# Antibody contacts with a helix-turn-helix transcriptional regulator

The target is a helix-turn-helix transcriptional regulator from Alphaproteobacteria.

Target sequence: MPKVADTSEHERDLGKLGDAIRARRQALKVSQEALADAAGINRTHMGEVERGKRNISFMSIVKIATAMDAKASDIIAEAGL

Starting antibody Fv, numbered sequentially along each chain: VH: EVQLVQSGAEVKKPGSSVKVSCKASGGIFKKQSISWVRQAPGQGLEWMGVIRLLLDVANYAQKFQGRVTITADESTSTAYMELSSLRSEDTAVYYCARSASDGDSRPDLEYWGQGTLVTVSS VL: NFMLTQPHSVSESPGKTVTISCTRSSGSITSNYIQWYQQRPGSAPTTVIYDYNKRPSGVPDRFSGSIDSSSNSASLTISGLKTEDEADYYCQSIDYSVMDYVFGGGTKLTVL

A model of the two together, with the target as the first chain:
Amino acid sequence: MPKVADTSEHERDLGKLGDAIRARRQALKVSQEALADAAGINRTHMGEVERGKRNISFMSIVKIATAMDAKASDIIAEAGL
Amino acid sequence: EVQLVQSGAEVKKPGSSVKVSCKASGGIFKKQSISWVRQAPGQGLEWMGVIRLLLDVANYAQKFQGRVTITADESTSTAYMELSSLRSEDTAVYYCARSASDGDSRPDLEYWGQGTLVTVSS
Amino acid sequence: NFMLTQPHSVSESPGKTVTISCTRSSGSITSNYIQWYQQRPGSAPTTVIYDYNKRPSGVPDRFSGSIDSSSNSASLTISGLKTEDEADYYCQSIDYSVMDYVFGGGTKLTVL
């Protein structure tokens, strides 16, 4: 069977990013809805981002990180990327 | 241009509460995070907690969980720290401090209030 | 859940160089920001170094910061010591697992 390389790797990376965002949000004791509102992103998208189901833009990562008093580079590093 | 001005010194009895104010000027208050740091006489800096205004959430150091409440009033650009069940060990200078201006990626507490001495007589 | 340990005091003569260490108890010193604050008696702290080695505007270049992964520590180095440098110095980081600020115990610098 051919390997599902590109799609599977993207899903894994998005999952890692989502996990890092969720971990920080949970440490802050903030709901997904509150984080989405503070970051200025769609509330439905926030849930998808955390589950690794949305290929978010760099600017969305920056907005989310800024809302959490963090650099985007820190979130990416915590994700292992 | 950024200033944090704190309320005046207080003398309190054990078992009472104190509420210290911190009025911020400069920058956009809603986008700020205001930390509270105390310093007992001759001792080091001890972080107590923070209010993150954009998220509308307060987070507290474990040592103070249950005794400290940090709030803010956006209409007056003022943060508050209330510490309850005071003991003589709570005698300290209490500082408010904030990170740099909006969009700045500096991780430090760039601006500090002048400090508020709280004396708990025992 | 980590601590930052600093020497209680250091002293050195004017014109010389002093280094103040800040050792992290668990996890890597490179995983989190390190800031350094100067506090003169009766005053609020002021930042002399942020993000490991960056100086705010107005801080002389004789103040520098560094890290050493092998000792799991950060250092504040002050060259060309002046009597005005006599102060308490604190390192600070952020514990991302709970989003708490963590301060070192502080170091009293005496300039003899």

All structures and binding outcomes here are computed predictions, not measurements.

## The CDR-L1 and CDR-H2 loops

The first step is light-chain Tyr33Asp, replacing a CDR-L1 tyrosine that lies against target Lys71 and Asp74 and hydrogen-bonds to both. Predicted binding goes down relative to the reference, meaning the best design so far, which remains the starting antibody. The variant cannot be placed reliably on the target. Losing the ring and bringing a negative charge near Asp74 may both contribute.

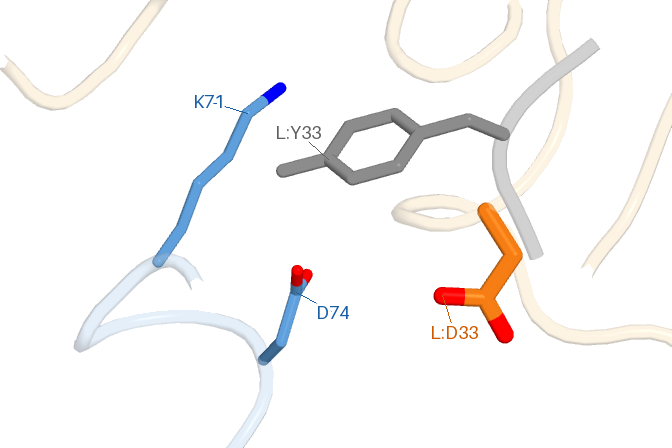
Light-chain Tyr33Asp beside target Lys71 and Asp74, with the old side chain gray, the new one orange and target residues blue. Dashes in these pictures mark polar contacts in a single prediction; a bond that most other predictions lack is treated as absent in the text.

Heavy-chain Val57Asp changes a CDR-H2 residue that rests on target Val30. The predicted verdict on binding is unfavorable, and valine stays. The new contacts are uncertain, but a charged group would probably give up water beside Val30 without gaining a polar partner.

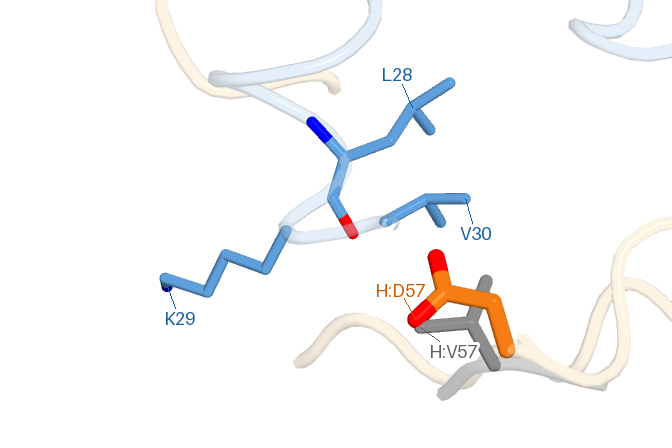
Heavy-chain Val57Asp, overlaid on the earlier design's pose, with target Leu28, Lys29 and Val30.

Heavy-chain Leu55Lys replaces a leucine nestled among target Val30, Leu35, Ala38 and Ala67. Computed affinity declines, so the change is dropped. No dependable bound arrangement emerges. Although lysine has a long hydrocarbon stem, its charged tip likely suits this nonpolar patch poorly.

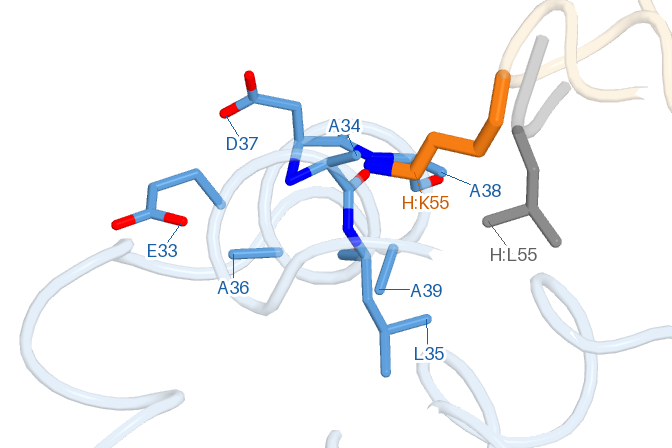
Heavy-chain Leu55Lys, overlaid on the earlier design's pose, with the target stretch from Glu33 to Ala39.

Heavy-chain Arg52Val removes an arginine that leans on target Leu28 and forms a salt bridge with Asp69. The modeling suggests looser binding than the reference, which stands. The variant's position is unresolved, but valine is short and uncharged, so losing the salt bridge is a plausible cause.

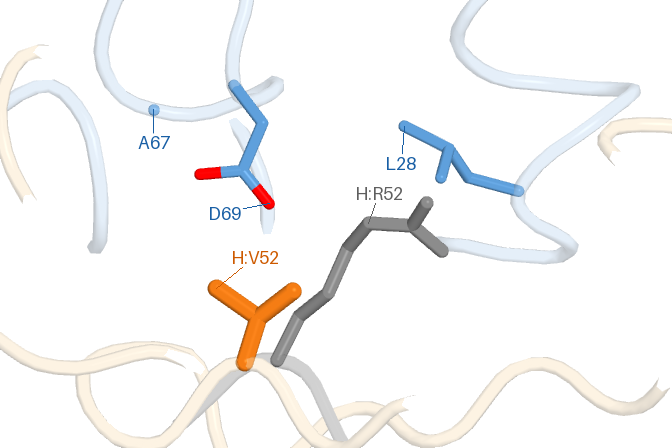
Heavy-chain Arg52Val, overlaid on the earlier design's pose, with target Leu28, Ala67 and Asp69.

## Around target Asp69 and Arg24

Heavy-chain Ser99Leu alters a CDR-H3 serine that has no consistent contact with the target. Against the reference, this variant ranks higher for predicted binding and is carried forward. Leucine now lies against target Asp69, probably filling space that serine leaves open. Even a charged residue offers backbone and side-chain carbon for a nonpolar neighbor to touch.

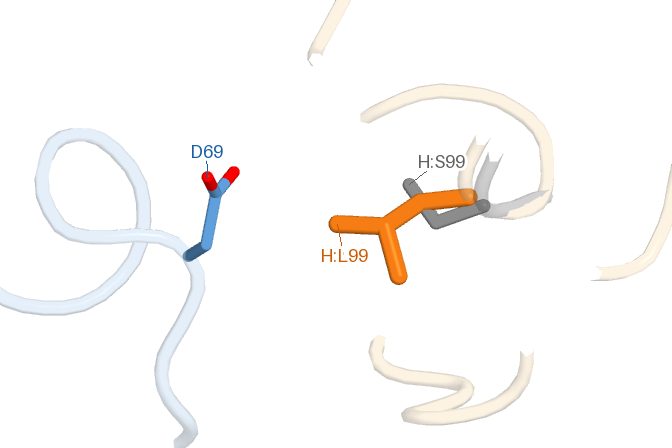
Heavy-chain Ser99Leu with target Asp69.

Light-chain Tyr96Asp replaces a CDR-L3 ring that rests against target Arg24. With this change, the antibody is expected to attach far less firmly, and tyrosine is retained. There is no trustworthy complex to inspect. Aspartate near arginine might seem attractive, but a salt bridge needs suitable reach and geometry, and this short side chain probably cannot make up for the ring's broad surface.

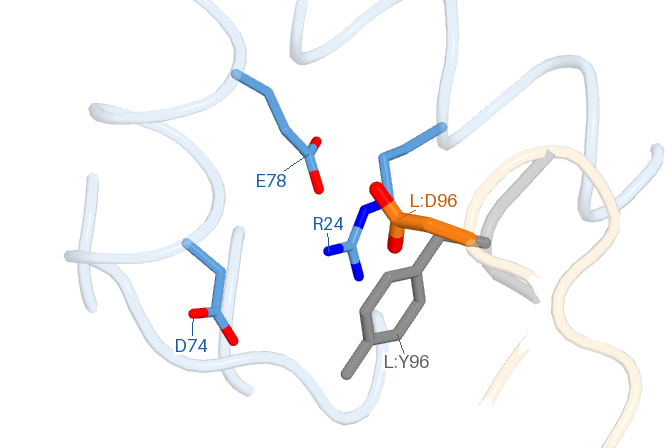
Light-chain Tyr96Asp, overlaid on the earlier design's pose, with target Arg24, Asp74 and Glu78.

Heavy-chain Ser33Thr adds a methyl group to a CDR-H1 residue that hydrogen-bonds to target Asp69. Predicted binding goes up, and threonine joins heavy-chain Leu99 in the reference. The same hydrogen bond persists, so the contacts at this step do not explain the gain. The branched side chain may hold its hydroxyl more steadily in place.

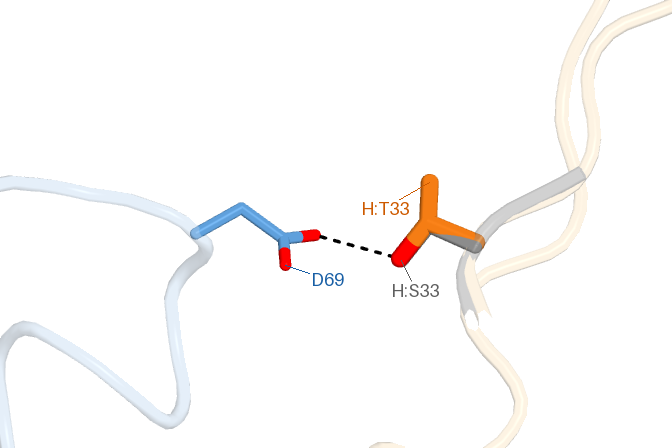
Heavy-chain Ser33Thr with target Asp69.

Heavy-chain Arg52Asn returns to the arginine that touches target Leu28 and pairs with Asp69. The computed verdict is strongly unfavorable, and arginine stays. The variant has no reliable placement. Asparagine is polar where valine is nonpolar, yet both lack arginine's length and positive charge, which suggests that one or both of those features matter.

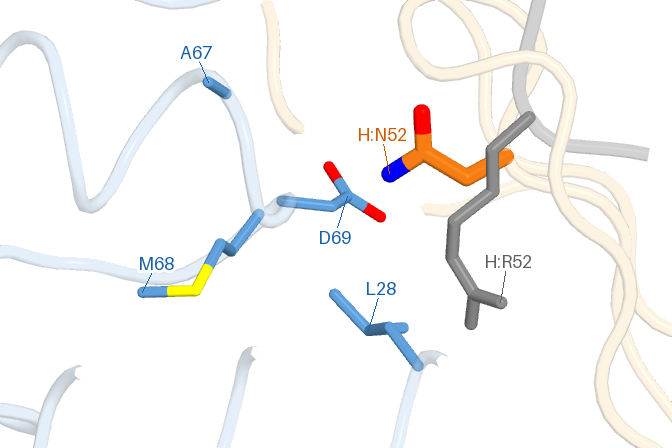
Heavy-chain Arg52Asn with target Leu28, Ala67, Met68 and Asp69.

Heavy-chain Leu99Val shortens the side chain that lies against target Asp69. Predicted affinity declines, so the reference keeps leucine. Valine makes no lasting contact with the target. Nonpolar character alone is apparently insufficient here, since valine, like the original serine, seems too short to reach.

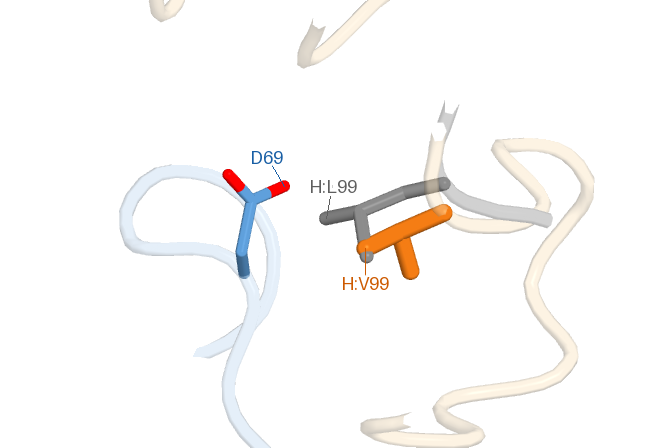
Heavy-chain Leu99Val with target Asp69.

## Target Val30 and the light-chain loops

Heavy-chain Val57Leu adds one carbon to the residue resting on target Val30. The modeling suggests much looser binding, and the change is discarded. The new contacts cannot be assigned with confidence. Since both aspartate and leucine do worse, this position may depend on valine's compact shape, which branches close to the backbone. A chemically conservative change can still be a substantial geometric one.

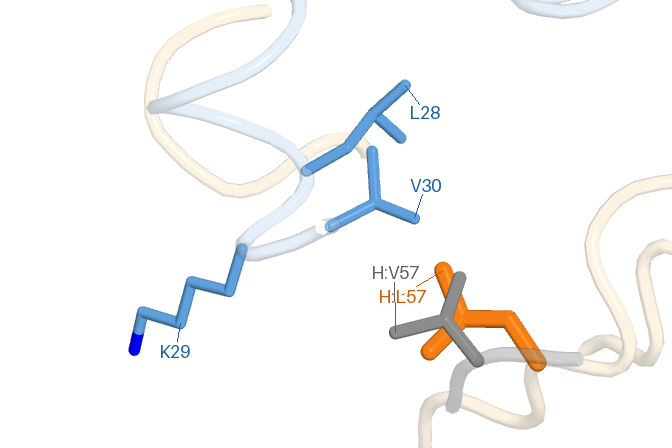
Heavy-chain Val57Leu with target Leu28, Lys29 and Val30.

Light-chain Tyr33Asn replaces a tyrosine that, in the current reference, touches and hydrogen-bonds to target Asp74. The variant ranks higher for predicted binding and becomes the reference. Asparagine has no persistent target contact, so direct interactions do not explain the gain. A smaller residue may let the loop settle more favorably. Aspartate is similar in size but did worse, which points toward its charge more than the missing ring, although it was tried in an earlier design.

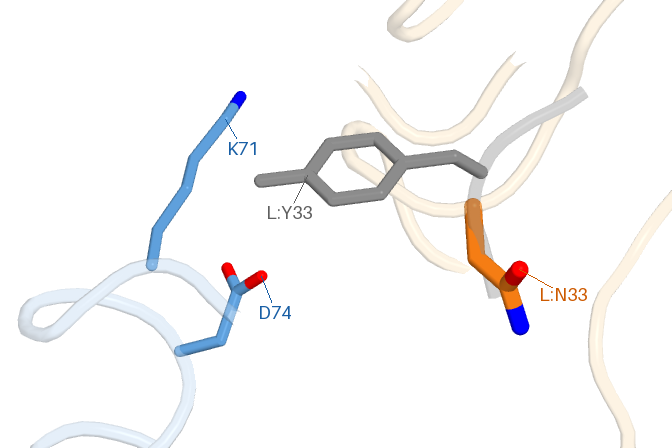
Light-chain Tyr33Asn with target Lys71 and Asp74.

Light-chain Tyr96Phe removes only the hydroxyl from the ring beside target Arg24. The antibody is expected to hold less firmly, so tyrosine remains. Phenylalanine still rests against Arg24, leaving the loss unexplained by the contacts. The hydroxyl may suit these polar surroundings, though no hydrogen bond from it to the target is seen.

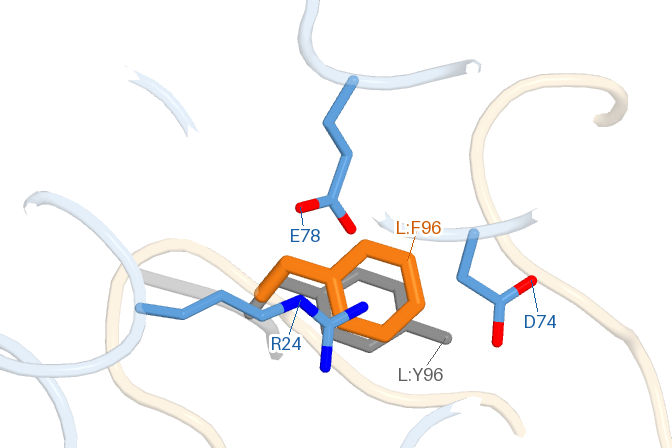
Light-chain Tyr96Phe with target Arg24, Asp74 and Glu78.

Light-chain Asn32Ser changes a CDR-L1 residue that now hydrogen-bonds to target Asp74, a contact absent from the starting complex. Predicted binding goes down, and asparagine is kept. Serine does not engage the target consistently. It can donate a hydrogen bond, but its shorter side chain probably cannot span the distance.

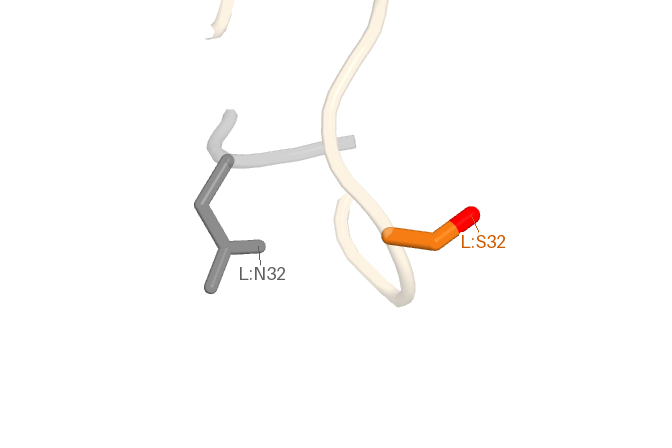
Light-chain Asn32Ser, with the old binder overlaid on the new pose and no target residue near enough to draw.

## The CDR-H3 and CDR-L3 loops

Heavy-chain Asp104Val replaces a CDR-H3 aspartate that has no regular target partner. The predicted verdict is about neutral, and the reference is unchanged. Valine gains a contact with target Thr66, while neighboring heavy-chain Ser105 loses its contact with target Lys71. These effects may cancel, which is why a new contact should be judged together with what happens to the rest of its loop.

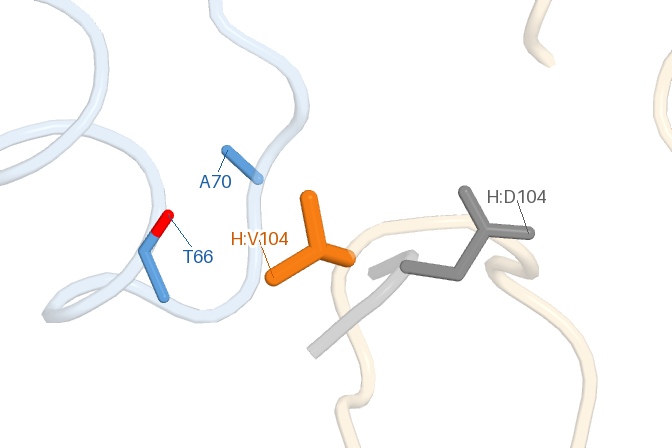
Heavy-chain Asp104Val with target Thr66 and Ala70.

Heavy-chain Leu99Lys puts a positive charge in place of the leucine lying against target Asp69. Computed affinity declines, and leucine stays. Lysine only grazes Asp69 and forms no salt bridge. That aspartate already pairs with heavy-chain Arg52 in the reference, so another positive charge may add little while giving up leucine's close fit.

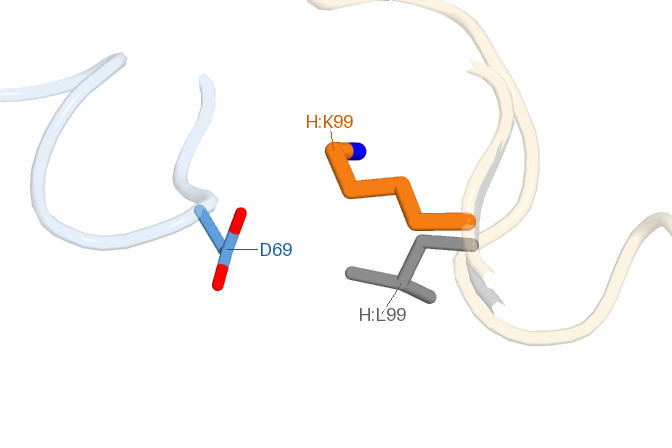
Heavy-chain Leu99Lys with target Asp69.

Light-chain Met99Asp changes a CDR-L3 methionine that lies across target Ala27 and Leu28. The modeling suggests far looser binding than the reference, so methionine is retained. No convincing bound arrangement is found. A short, charged side chain is probably a poor cover for this nonpolar stretch of helix.

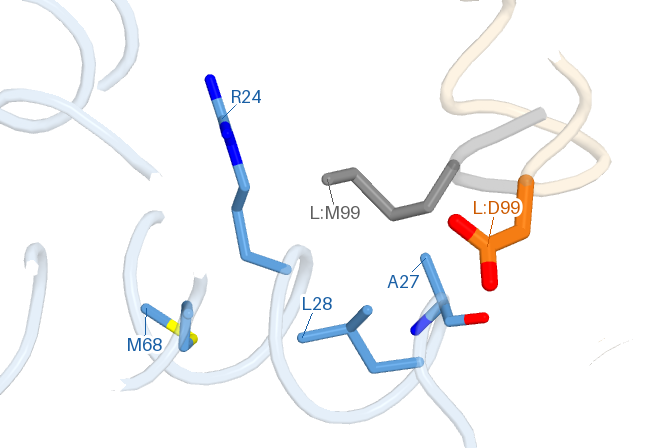
Light-chain Met99Asp, overlaid on the earlier design's pose, with target Arg24, Ala27, Leu28 and Met68.

Light-chain Tyr96Ala trims the side chain against target Arg24 to a methyl group. The variant ranks below the reference for predicted binding and is not adopted. Alanine merely brushes target Arg24 and Ala27. Together with the aspartate and phenylalanine results, this suggests that the position benefits from the whole tyrosine, hydroxyl included.

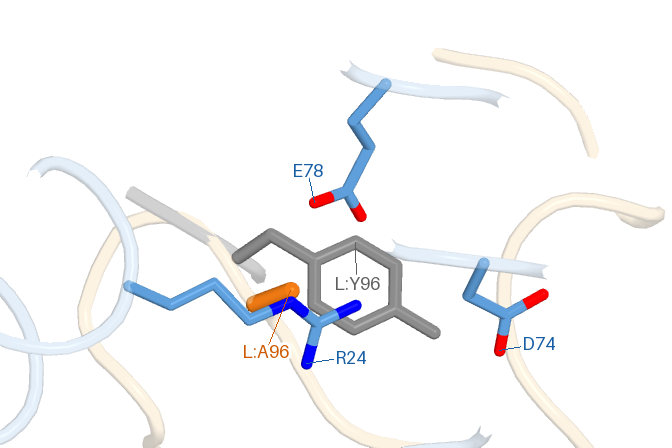
Light-chain Tyr96Ala with target Arg24, Asp74 and Glu78.

## The interface as a whole

The best design carries heavy-chain Ser33Thr/Ser99Leu and light-chain Tyr33Asn. Its predicted binding is far better than that of the starting antibody, and its interface is modeled with moderate confidence.

Final sequence: VH: EVQLVQSGAEVKKPGSSVKVSCKASGGIFKKQTISWVRQAPGQGLEWMGVIRLLLDVANYAQKFQGRVTITADESTSTAYMELSSLRSEDTAVYYCARLASDGDSRPDLEYWGQGTLVTVSS VL: NFMLTQPHSVSESPGKTVTISCTRSSGSITSNNIQWYQQRPGSAPTTVIYDYNKRPSGVPDRFSGSIDSSSNSASLTISGLKTEDEADYYCQSIDYSVMDYVFGGGTKLTVL

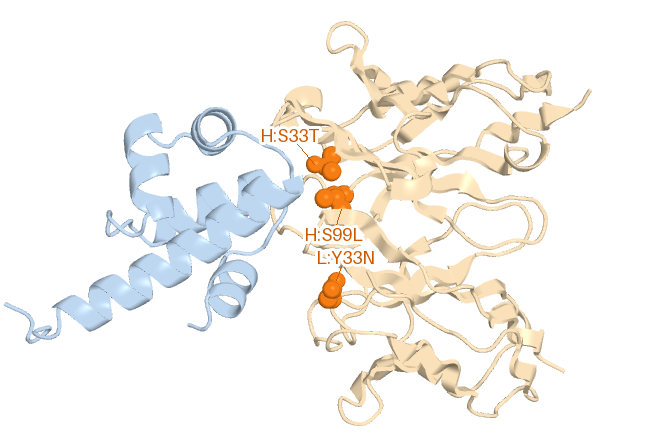
The whole final complex, with the target pale blue, the binder pale orange and side chains that differ from the start as orange spheres.

The predictions favor a binder that surrounds target Asp69 with complementary side chains. On the heavy chain, Arg52 supplies the salt bridge, Thr33 a hydrogen bond and close contact, and Leu99 a nonpolar surface with enough reach.

They also favor nonpolar cover for the target's hydrophobic surface. Heavy-chain Leu55 meets target Val30, Leu35 and Ala67, the compact heavy-chain Val57 meets Val30, and light-chain Met99 covers Ala27 and Leu28. Heavy-chain Leu54 touches target Ala38 and Ala67, and heavy-chain Asn59 hydrogen-bonds to the backbone of target Leu28, but no step tests either position.

Along the target's charged residues, the predictions prefer light-chain Tyr96 against Arg24 and light-chain Asn32 bonded to Asp74, with a neutral asparagine at neighboring position 33. Light-chain Asp51 forms a salt bridge with target Lys71, while light-chain Lys54 brings a like charge close to it. Both are untested.

The changes to avoid, according to the predictions, are charged residues on the hydrophobic surface, aspartate at light-chain 33 or 96, and shorter side chains at heavy-chain 52 or 99 or light-chain 32. Opposite charge alone does not justify lysine at heavy-chain 99, and even close relatives, such as leucine at heavy-chain 57 or phenylalanine at light-chain 96, are predicted to weaken binding.